Binder edits against a polymerase beta nucleotidyltransferase domain-containing protein

Target sequence: MVVRSSRNIYIALATLLEHMLQKYTRYRVLREFFDCPTKDFHMRELSRRTKIAQPSVTNHLNSLVKEGLVIKEKKGIYPTYVANRDNVLFKLYKKSDVILRIKQTGLGDYIYDACQPDAIVLFGSSAKGEDLENSDIDLFIQAPEKRLNLLQYEKKLNRKINLFFEENFSRLSGELKNNIINGTVLNGYLKVF

Starting minibinder sequence: DFSLFMSFEDFDEFFDLARRMLRLIRRALRRDERNGGTADDIFTPAERREIRRLLRRMARLAS

Backbone model:
């Protein structure tokens, strides 16, 4: 490496790495609220769970509170923090996070290969960003019923997965039709007519 | 969006490696500045080997 130009390159690299780490550590703190939306956290607990230094966790919490994603409460000597579950942006981020986590497990490809469905649809509370701790993940599979082994995916997501099979959308109850059509298509194209 | 390129477990490892690299770079830069900022290469041979190892691991996670 060239001596003096290499110093400037490493300063720039350190700046870029710091920026990337701040964005990622902010997401890691926010993800704890997605996973435990009713839990009251202290800053030190978040630091322990995320393995992020306490000053960084505090800075991220202040940013998340300012954005309205997290609510700061003073119930005792130390403040606690809880998800702002009713916030529209919080729900949008939470629903986007669960969709991405499901896709990263490969669950959609597994079901697609096994069932050749017209569509796989995430519905229920998770599709709205309104799921609570230990809520099941509800998937509609537009295909004939088939027994699948979901254990590895349930372990990766730390959630039970319920599958609902039906080839013909018109055979579903009105309530279930409404829930599925307002869900998120993970794979394929939902055939409703 | 980083989730499109690797699993969440791979994200944690990738950013742990990035943190270790950042600490190593900052240590070398502080040492060089303390020494007048005249070094031809700010890293020791051991540090260069470690940076190369970290970069290879990060590249594998991103592939």
């Amino acid at each position: 490496m060239v001596v003096r130009s290499s110093r400037n390159i490493y300063i720039a690299l350190a700046t870029l790495l710091e920026h990337m780490l701040q964005k990622y550590t902010r997401y890691r703190v926010l993800r704890e609220f997605f996973d435990c939306p009713t839990k009251d956290f202290h800053m030190r607990e978040l630091s322990r769970r995320t393995k992020i230094a306490q000053p960084s966790v505090t800075n991220h919490l202040n940013s998340l509170v300012k954005e309205g994603l997290v609510i700061k409460e003073k119930k005792g000597i130390y403040p606690t923090y809880v998800a702002n579950r009713d916030n529209v942006l919080f729900k949008l981020y939470k629903k986007s996070d669960v969709i991405l986590r499901i896709k990263q497990t490969g669950l959609g490809d597994y079901i697609y290969d096994a069932c050749q469905p017209d569509a796989i649809v995430l519905f229920g509370s998770s599709a709205k960003g309104e799921d609570l701790e230990n809520s099941d993940i509800d998937l509609f599979i537009q295909a004939p019923e088939k027994r699948l082994n979901l254990l590895q995916y349930e372990k990766k997501l730390n959630r039970k997965i319920n599958l609902f099979f039906e080839e013909n959308f018109s055979r579903l109850s009105g309530e279930l039709k409404n829930n599925i059509i307002n869900g998120t298509v993970l794979n394929g194209y939902l055939k409703v007519f | 969006d980083f989730s499109l390129f690797m699993s969440f477990e791979d994200f944690d490892e990738f950013f742990d490696l990035a943190r270790r690299m950042l600490r190593l770079i900052r240590r070398a830069l502080r040492r060089d500045e303390r020494n007048g900022g005249t070094a031809d290469d700010i890293f020791t041979p051991a540090e260069r080997r470690e940076i190369r190892r970290l970069l290879r691991r990060m590249a594998r996670l991103a592939s």

All structures and binding outcomes described here were computed, not measured.

Round 1. Binding after the edit of binder serine 3 to phenylalanine was predicted to match that of the parent sequence, the best design so far. This loop residue kept its backbone hydrogen bond to target Gln104, a contact that needs no particular side chain. The edit was not carried forward, as only improvements were kept.

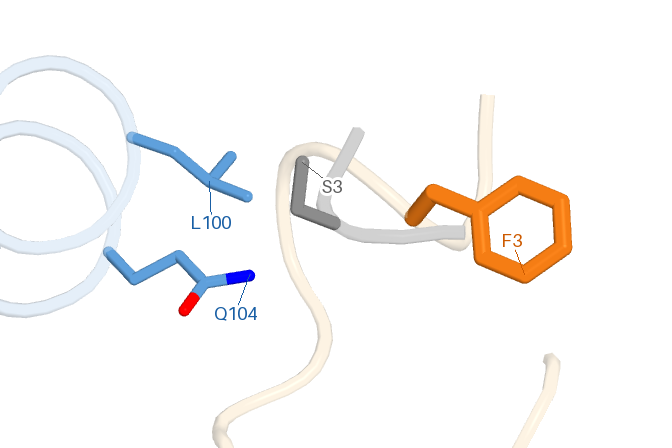
Serine 3 to phenylalanine beside target Leu100 and Gln104, with the old side chain gray, the new one orange and target residues blue. Throughout, dashed lines are the polar contacts of just the one model drawn; only those that persist from model to model count as bonds in the text.

Round 2. On this prediction, serine 3 to alanine made binding no different. Ala3 lost the bond to target Gln104, while binder Asp40 gained a backbone hydrogen bond to target Ser6. Either the lost bond mattered little or the new one offset it.

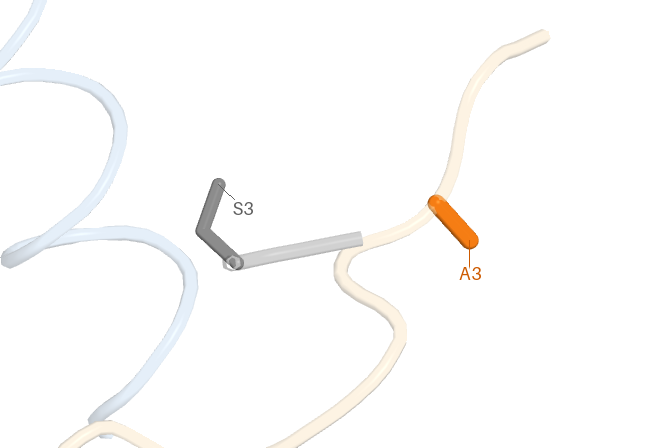
Serine 3 to alanine, with the old binder laid onto the new pose and no target residue close enough to draw.

Round 3. For phenylalanine 15 to tryptophan, methionine 21 to histidine and leucine 29 to valine, predicted binding moved downward. Phe15 had rested against target Met20, Leu21 and Tyr24, but the binder now sat differently, with Trp15 against target Tyr10, Leu13, Ile99 and Lys103. Position 29 moved from target Arg7 and Ile11 to Tyr24, while position 21 stayed on Leu17. The altered helix face probably fitted its original site less well, though no single edit could be blamed.

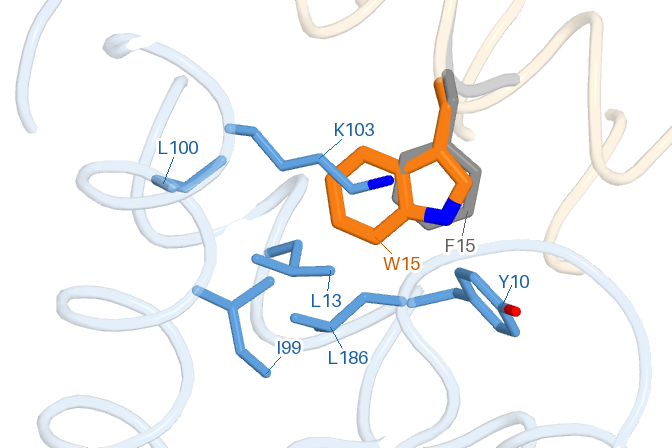
Phenylalanine 15 to tryptophan near target Tyr10, Leu13, Ile99 and Lys103, with the old binder laid onto the new pose.

Round 4. Under aspartate 40 to phenylalanine, the modelled interface became neither stronger nor weaker. This loop position exchanged contact with target Val3 for a backbone hydrogen bond to target Ser6. The aromatic ring apparently added nothing useful.

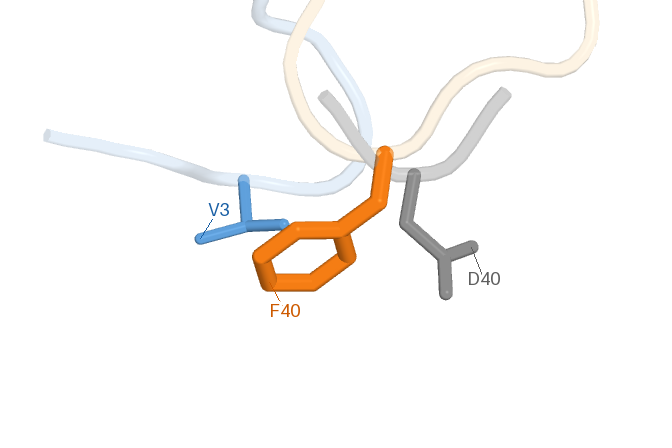
Aspartate 40 to phenylalanine beside target Val3.

Round 5. Binding after aspartate 12 to methionine was predicted to be far worse than that of the parent sequence. Asp12, in the binder's first helix, had formed a hydrogen bond to target Tyr24 and a salt bridge to target Arg28. Methionine has no carboxylate to serve those partners, and the variant could not be placed reliably, suggesting that this polar pairing anchored the helix.

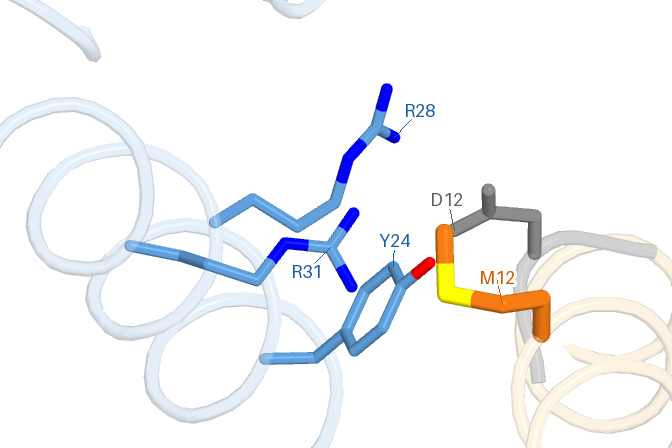
Aspartate 12 to methionine near target Tyr24, Arg28 and Arg31.

Round 6. By the prediction, isoleucine 42 to methionine left binding about the same. Both loop side chains lay against target Tyr10, which seemed to accept either a branched or a flexible hydrophobic partner.

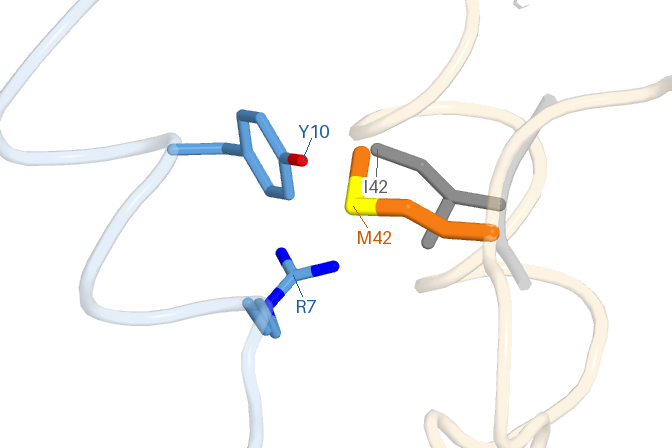
Isoleucine 42 to methionine beside target Arg7 and Tyr10.

Round 7. With serine 3 to phenylalanine, serine 7 to leucine and phenylalanine 11 to glutamine, predicted binding moved upward, and this variant became the parent sequence. Position 3 traded its backbone bond to target Gln104 for packing against target Lys23. Position 7 still only grazed Gln104, and Gln11 met target Tyr24 as Phe11 had. The binder shifted, drawing Phe8 off target Tyr27 and Arg101 but adding a salt bridge from Asp32 to target Arg4 and backbone bonds from Gly37 and Asp40 to target Arg4 and Ser6. These distant contacts may have supplied the gain, which could not be assigned to one edit.

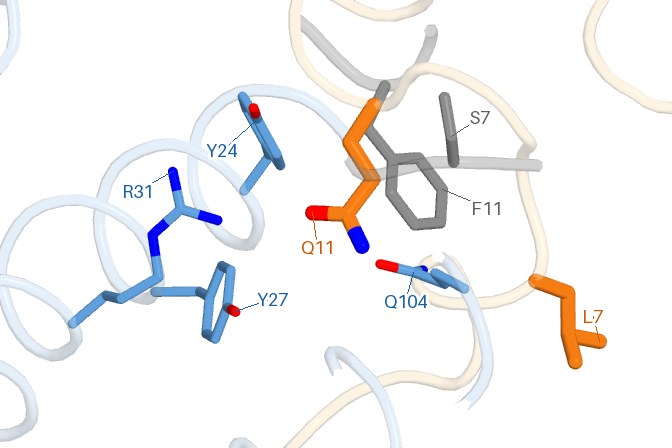
Phenylalanine 11 to glutamine and serine 7 to leucine near target Tyr24, Tyr27, Arg31 and Gln104.

Round 8. Under phenylalanine 2 to methionine, arginine 26 to tyrosine and aspartate 32 to alanine, the predicted interface became weaker. The previously unengaged position 2 reached target Leu30 and Tyr93. Tyr26 lay against target Ala14 and Glu18, replacing a salt bridge to Glu18 with a hydrogen bond, and Ala32 gave up the bridges to target Arg4 and Arg7. The added packing apparently did not repay the lost charge pairs.

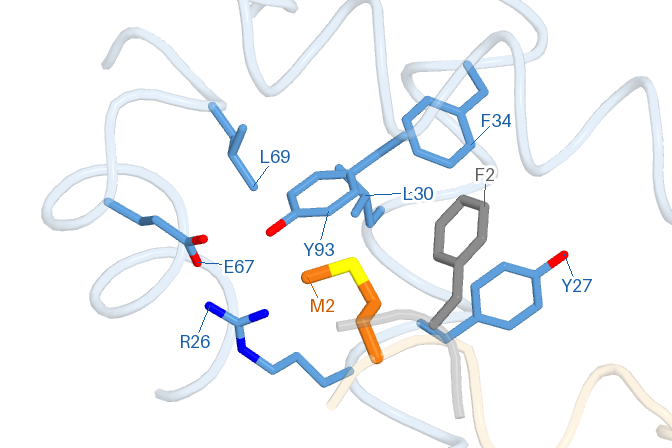
Phenylalanine 2 to methionine near target Tyr27, Leu30, Phe34 and Tyr93.

Round 9. Binding after alanine 39 to tyrosine was computed to be on par with that of the parent sequence. The loop residue lost its backbone bond to target Arg4 and merely brushed that residue and Val2. New packing by binder Phe2 and Phe3 may have compensated.

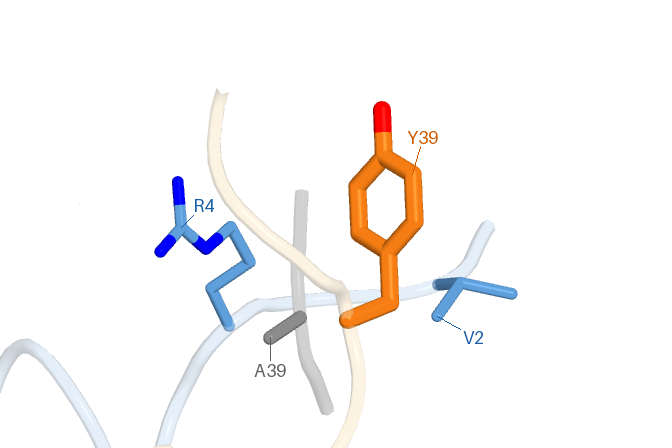
Alanine 39 to tyrosine beside target Val2 and Arg4.

Round 10. On this prediction, arginine 19 to leucine, isoleucine 25 to tyrosine and aspartate 40 to threonine made binding far weaker. Arg19 had lain against target Leu21, Ile25 had met target Tyr10 and Leu13, and the Asp40 backbone had bonded to target Ser6. No dependable arrangement emerged for the variant. Crowding by the larger Tyr25 was plausible, but that edit was not tested alone.

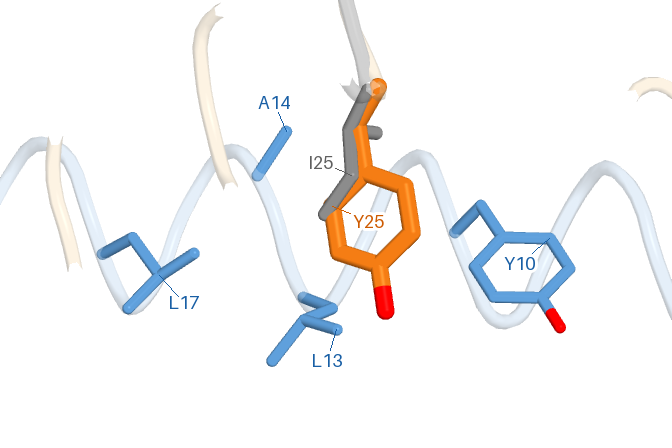
Isoleucine 25 to tyrosine near target Tyr10, Leu13, Ala14 and Leu17, with the variant laid onto the earlier pose.

Round 11. For leucine 29 to arginine, the direction of predicted binding was steeply downward. Leu29 had nestled among target Arg7, Tyr10 and Ile11, whereas Arg29 scarcely reached Ile11. The binder shifted, parting Ile25 from target Tyr10 and Asp32 from target Arg4. A positive charge probably suited neither this nonpolar patch nor the neighbouring Arg7.

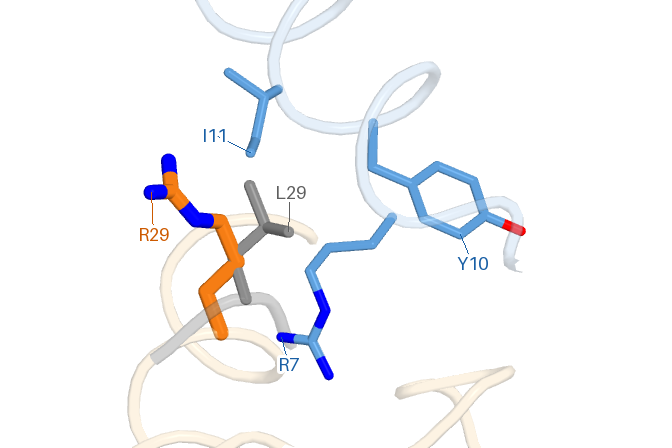
Leucine 29 to arginine near target Arg7, Tyr10 and Ile11.

Round 12. Under phenylalanine 5 to valine, glutamine 11 to leucine and aspartate 32 to phenylalanine, the modelled interface became much weaker. Position 5 lost contact with target Tyr24, while position 11 retained it. Phe32 leaned on target Val3 and Arg7 in place of the salt bridges to Arg4 and Arg7, and the shifted binder lost backbone bonds from Gly37 and Asp40. As in round 8, removing the acid may have contributed.

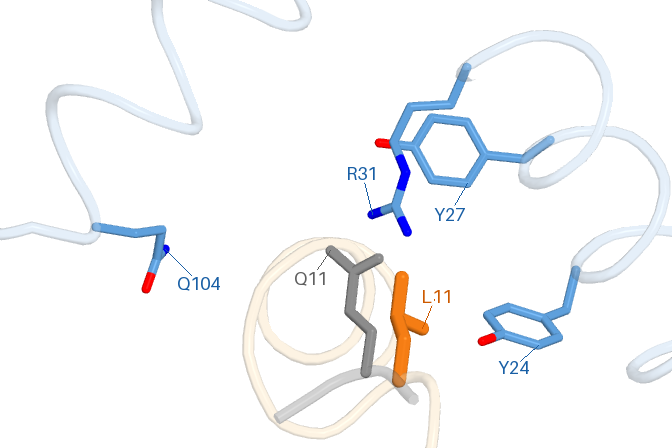
Glutamine 11 to leucine near target Tyr24, Tyr27, Arg31 and Gln104.

Round 13. Binding after phenylalanine 3 to leucine, arginine 26 to tyrosine and glutamate 33 to proline was predicted to fall below that of the parent sequence. Position 3 moved from target Lys23 to Leu100, and Tyr26 again replaced the salt bridge to target Glu18 with packing and a hydrogen bond. Position 33 hardly touched target Arg7 in either form, yet adjacent binder Asp32 lost both salt bridges, perhaps because proline distorted the helix.

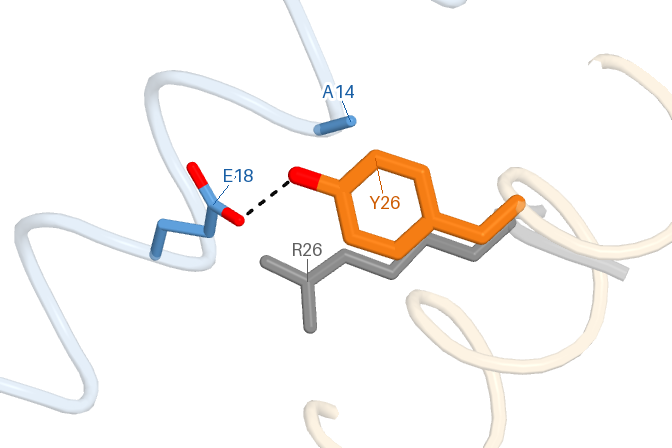
Arginine 26 to tyrosine beside target Ala14 and Glu18.

Round 14. By the prediction, leucine 7 to tyrosine, leucine 22 to tryptophan and arginine 26 to alanine made binding far weaker. Leu7 had been peripheral, but Leu22 had fitted among target Ala14, Leu17, Glu18 and Leu21, and Arg26 had paired with Glu18. The variant's position was uncertain, so excess bulk at 22 and the missing charge at 26 remained only likely causes.

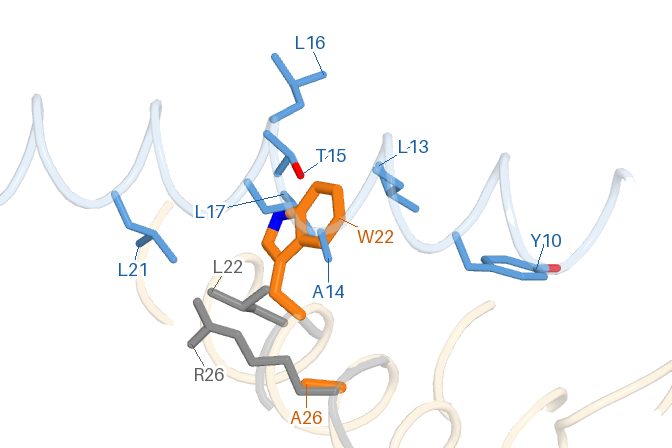
Leucine 22 to tryptophan and arginine 26 to alanine near target Ala14, Leu17 and Leu21, with the variant laid onto the earlier pose.

Round 15. With phenylalanine 8 to glutamate, predicted binding rose, and the edit joined the parent sequence. Phe8, early in the first helix, had only skimmed target Gln104, whereas Glu8 lay against target Arg31 and formed a salt bridge with it. An underused ring had given way to a complementary charge, the likely source of the gain. Binder Asp1, Phe2 and Leu4 also gained contacts with target Lys23, Met20 and Gln104, respectively.

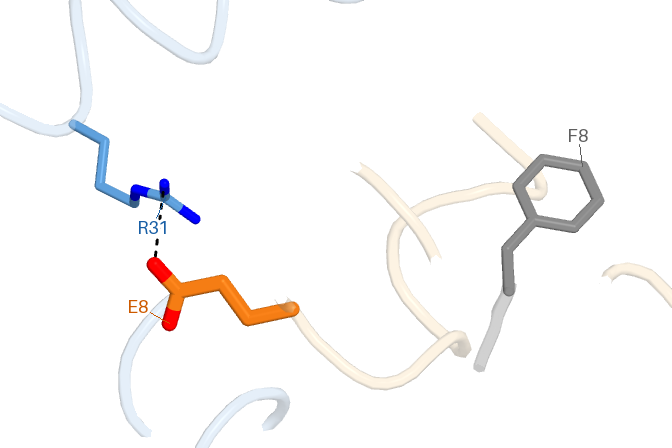
Phenylalanine 8 to glutamate beside target Arg31, with the old binder laid onto the new pose.

Round 16. Under methionine 21 to alanine, the computed interface was neither stronger nor weaker. The shorter side chain nearly lost touch with target Leu17, while binder Leu55 reached target Leu13. Bulk at this helix position seemed dispensable.

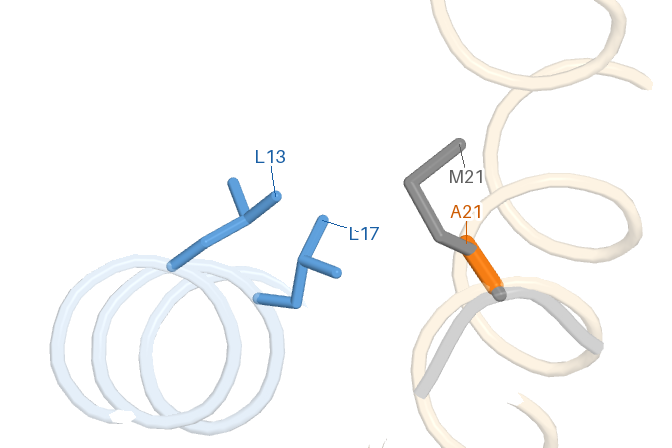
Methionine 21 to alanine beside target Leu13 and Leu17.

Round 17. Binding after leucine 7 to serine was predicted to exceed that of the parent sequence, and this return to the starting residue was kept. Leu7 had by now settled against target Gln104, which Ser7 only grazed, so the contacts did not explain the gain. A small polar residue may have better suited the loop just before the helix.

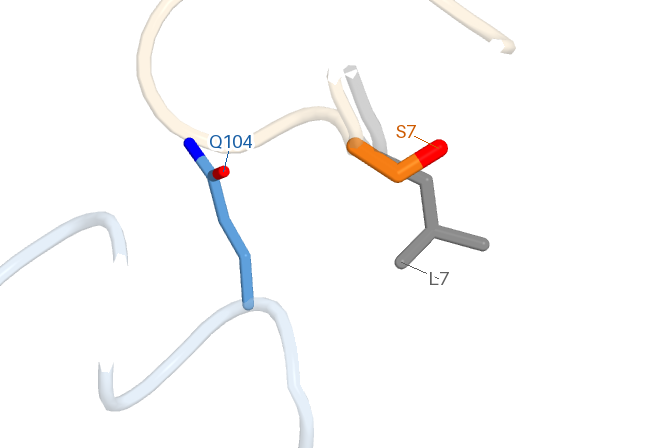
Leucine 7 to serine beside target Gln104.

Round 18. On this prediction, threonine 38 to aspartate made binding no different. Thr38 had barely reached target Arg4 from its loop, and Asp38 made no lasting contact. Placing an acid near an arginine did not suffice to form a salt bridge.

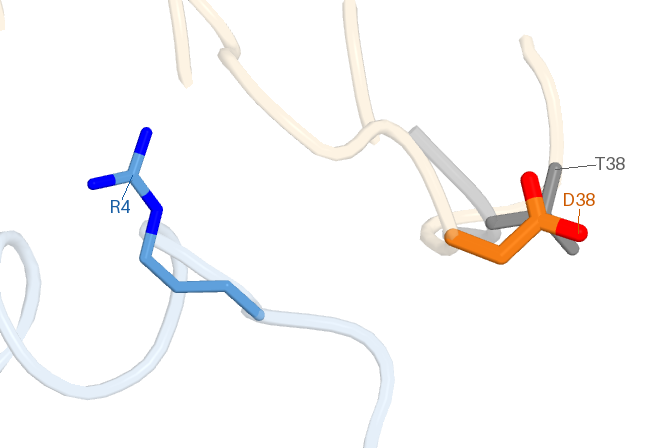
Threonine 38 to aspartate beside target Arg4.

The best design came from round 17 and was predicted to bind far better than the start, with a confidently modelled interface. It retained serine 3 to phenylalanine, phenylalanine 8 to glutamate and phenylalanine 11 to glutamine.

Final sequence: DFFLFMSEEDQDEFFDLARRMLRLIRRALRRDERNGGTADDIFTPAERREIRRLLRRMARLAS

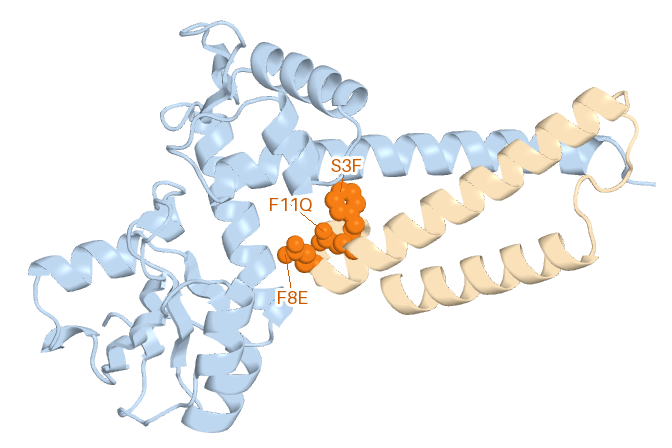
The final complex, with the target pale blue, the binder pale orange and side chains that differ from the start as orange spheres.

The predictions favored a binder helix with a hydrophobic stripe of Phe15, Leu22, Ile25 and Leu29 laid along the target surface from Arg7 to Tyr24. Around it they favored complementary charges: Glu8 for target Arg31, Asp12 for target Arg28, Arg26 for target Glu18, and Asp32 for target Arg4 and Arg7. Single edits supported positions 8, 12 and 29 directly, while the others, like Phe3 and Gln11, rested on contacts and combined edits. Serine was preferred to leucine at binder position 7, and positions 21, 38, 39, 40 and 42 each tolerated a single edit. The predictions argued against removing the acid at 12 or placing a positive charge at 29 and, less certainly, against enlarging the stripe's side chains, trading salt bridges for packing, or putting proline beside Asp32.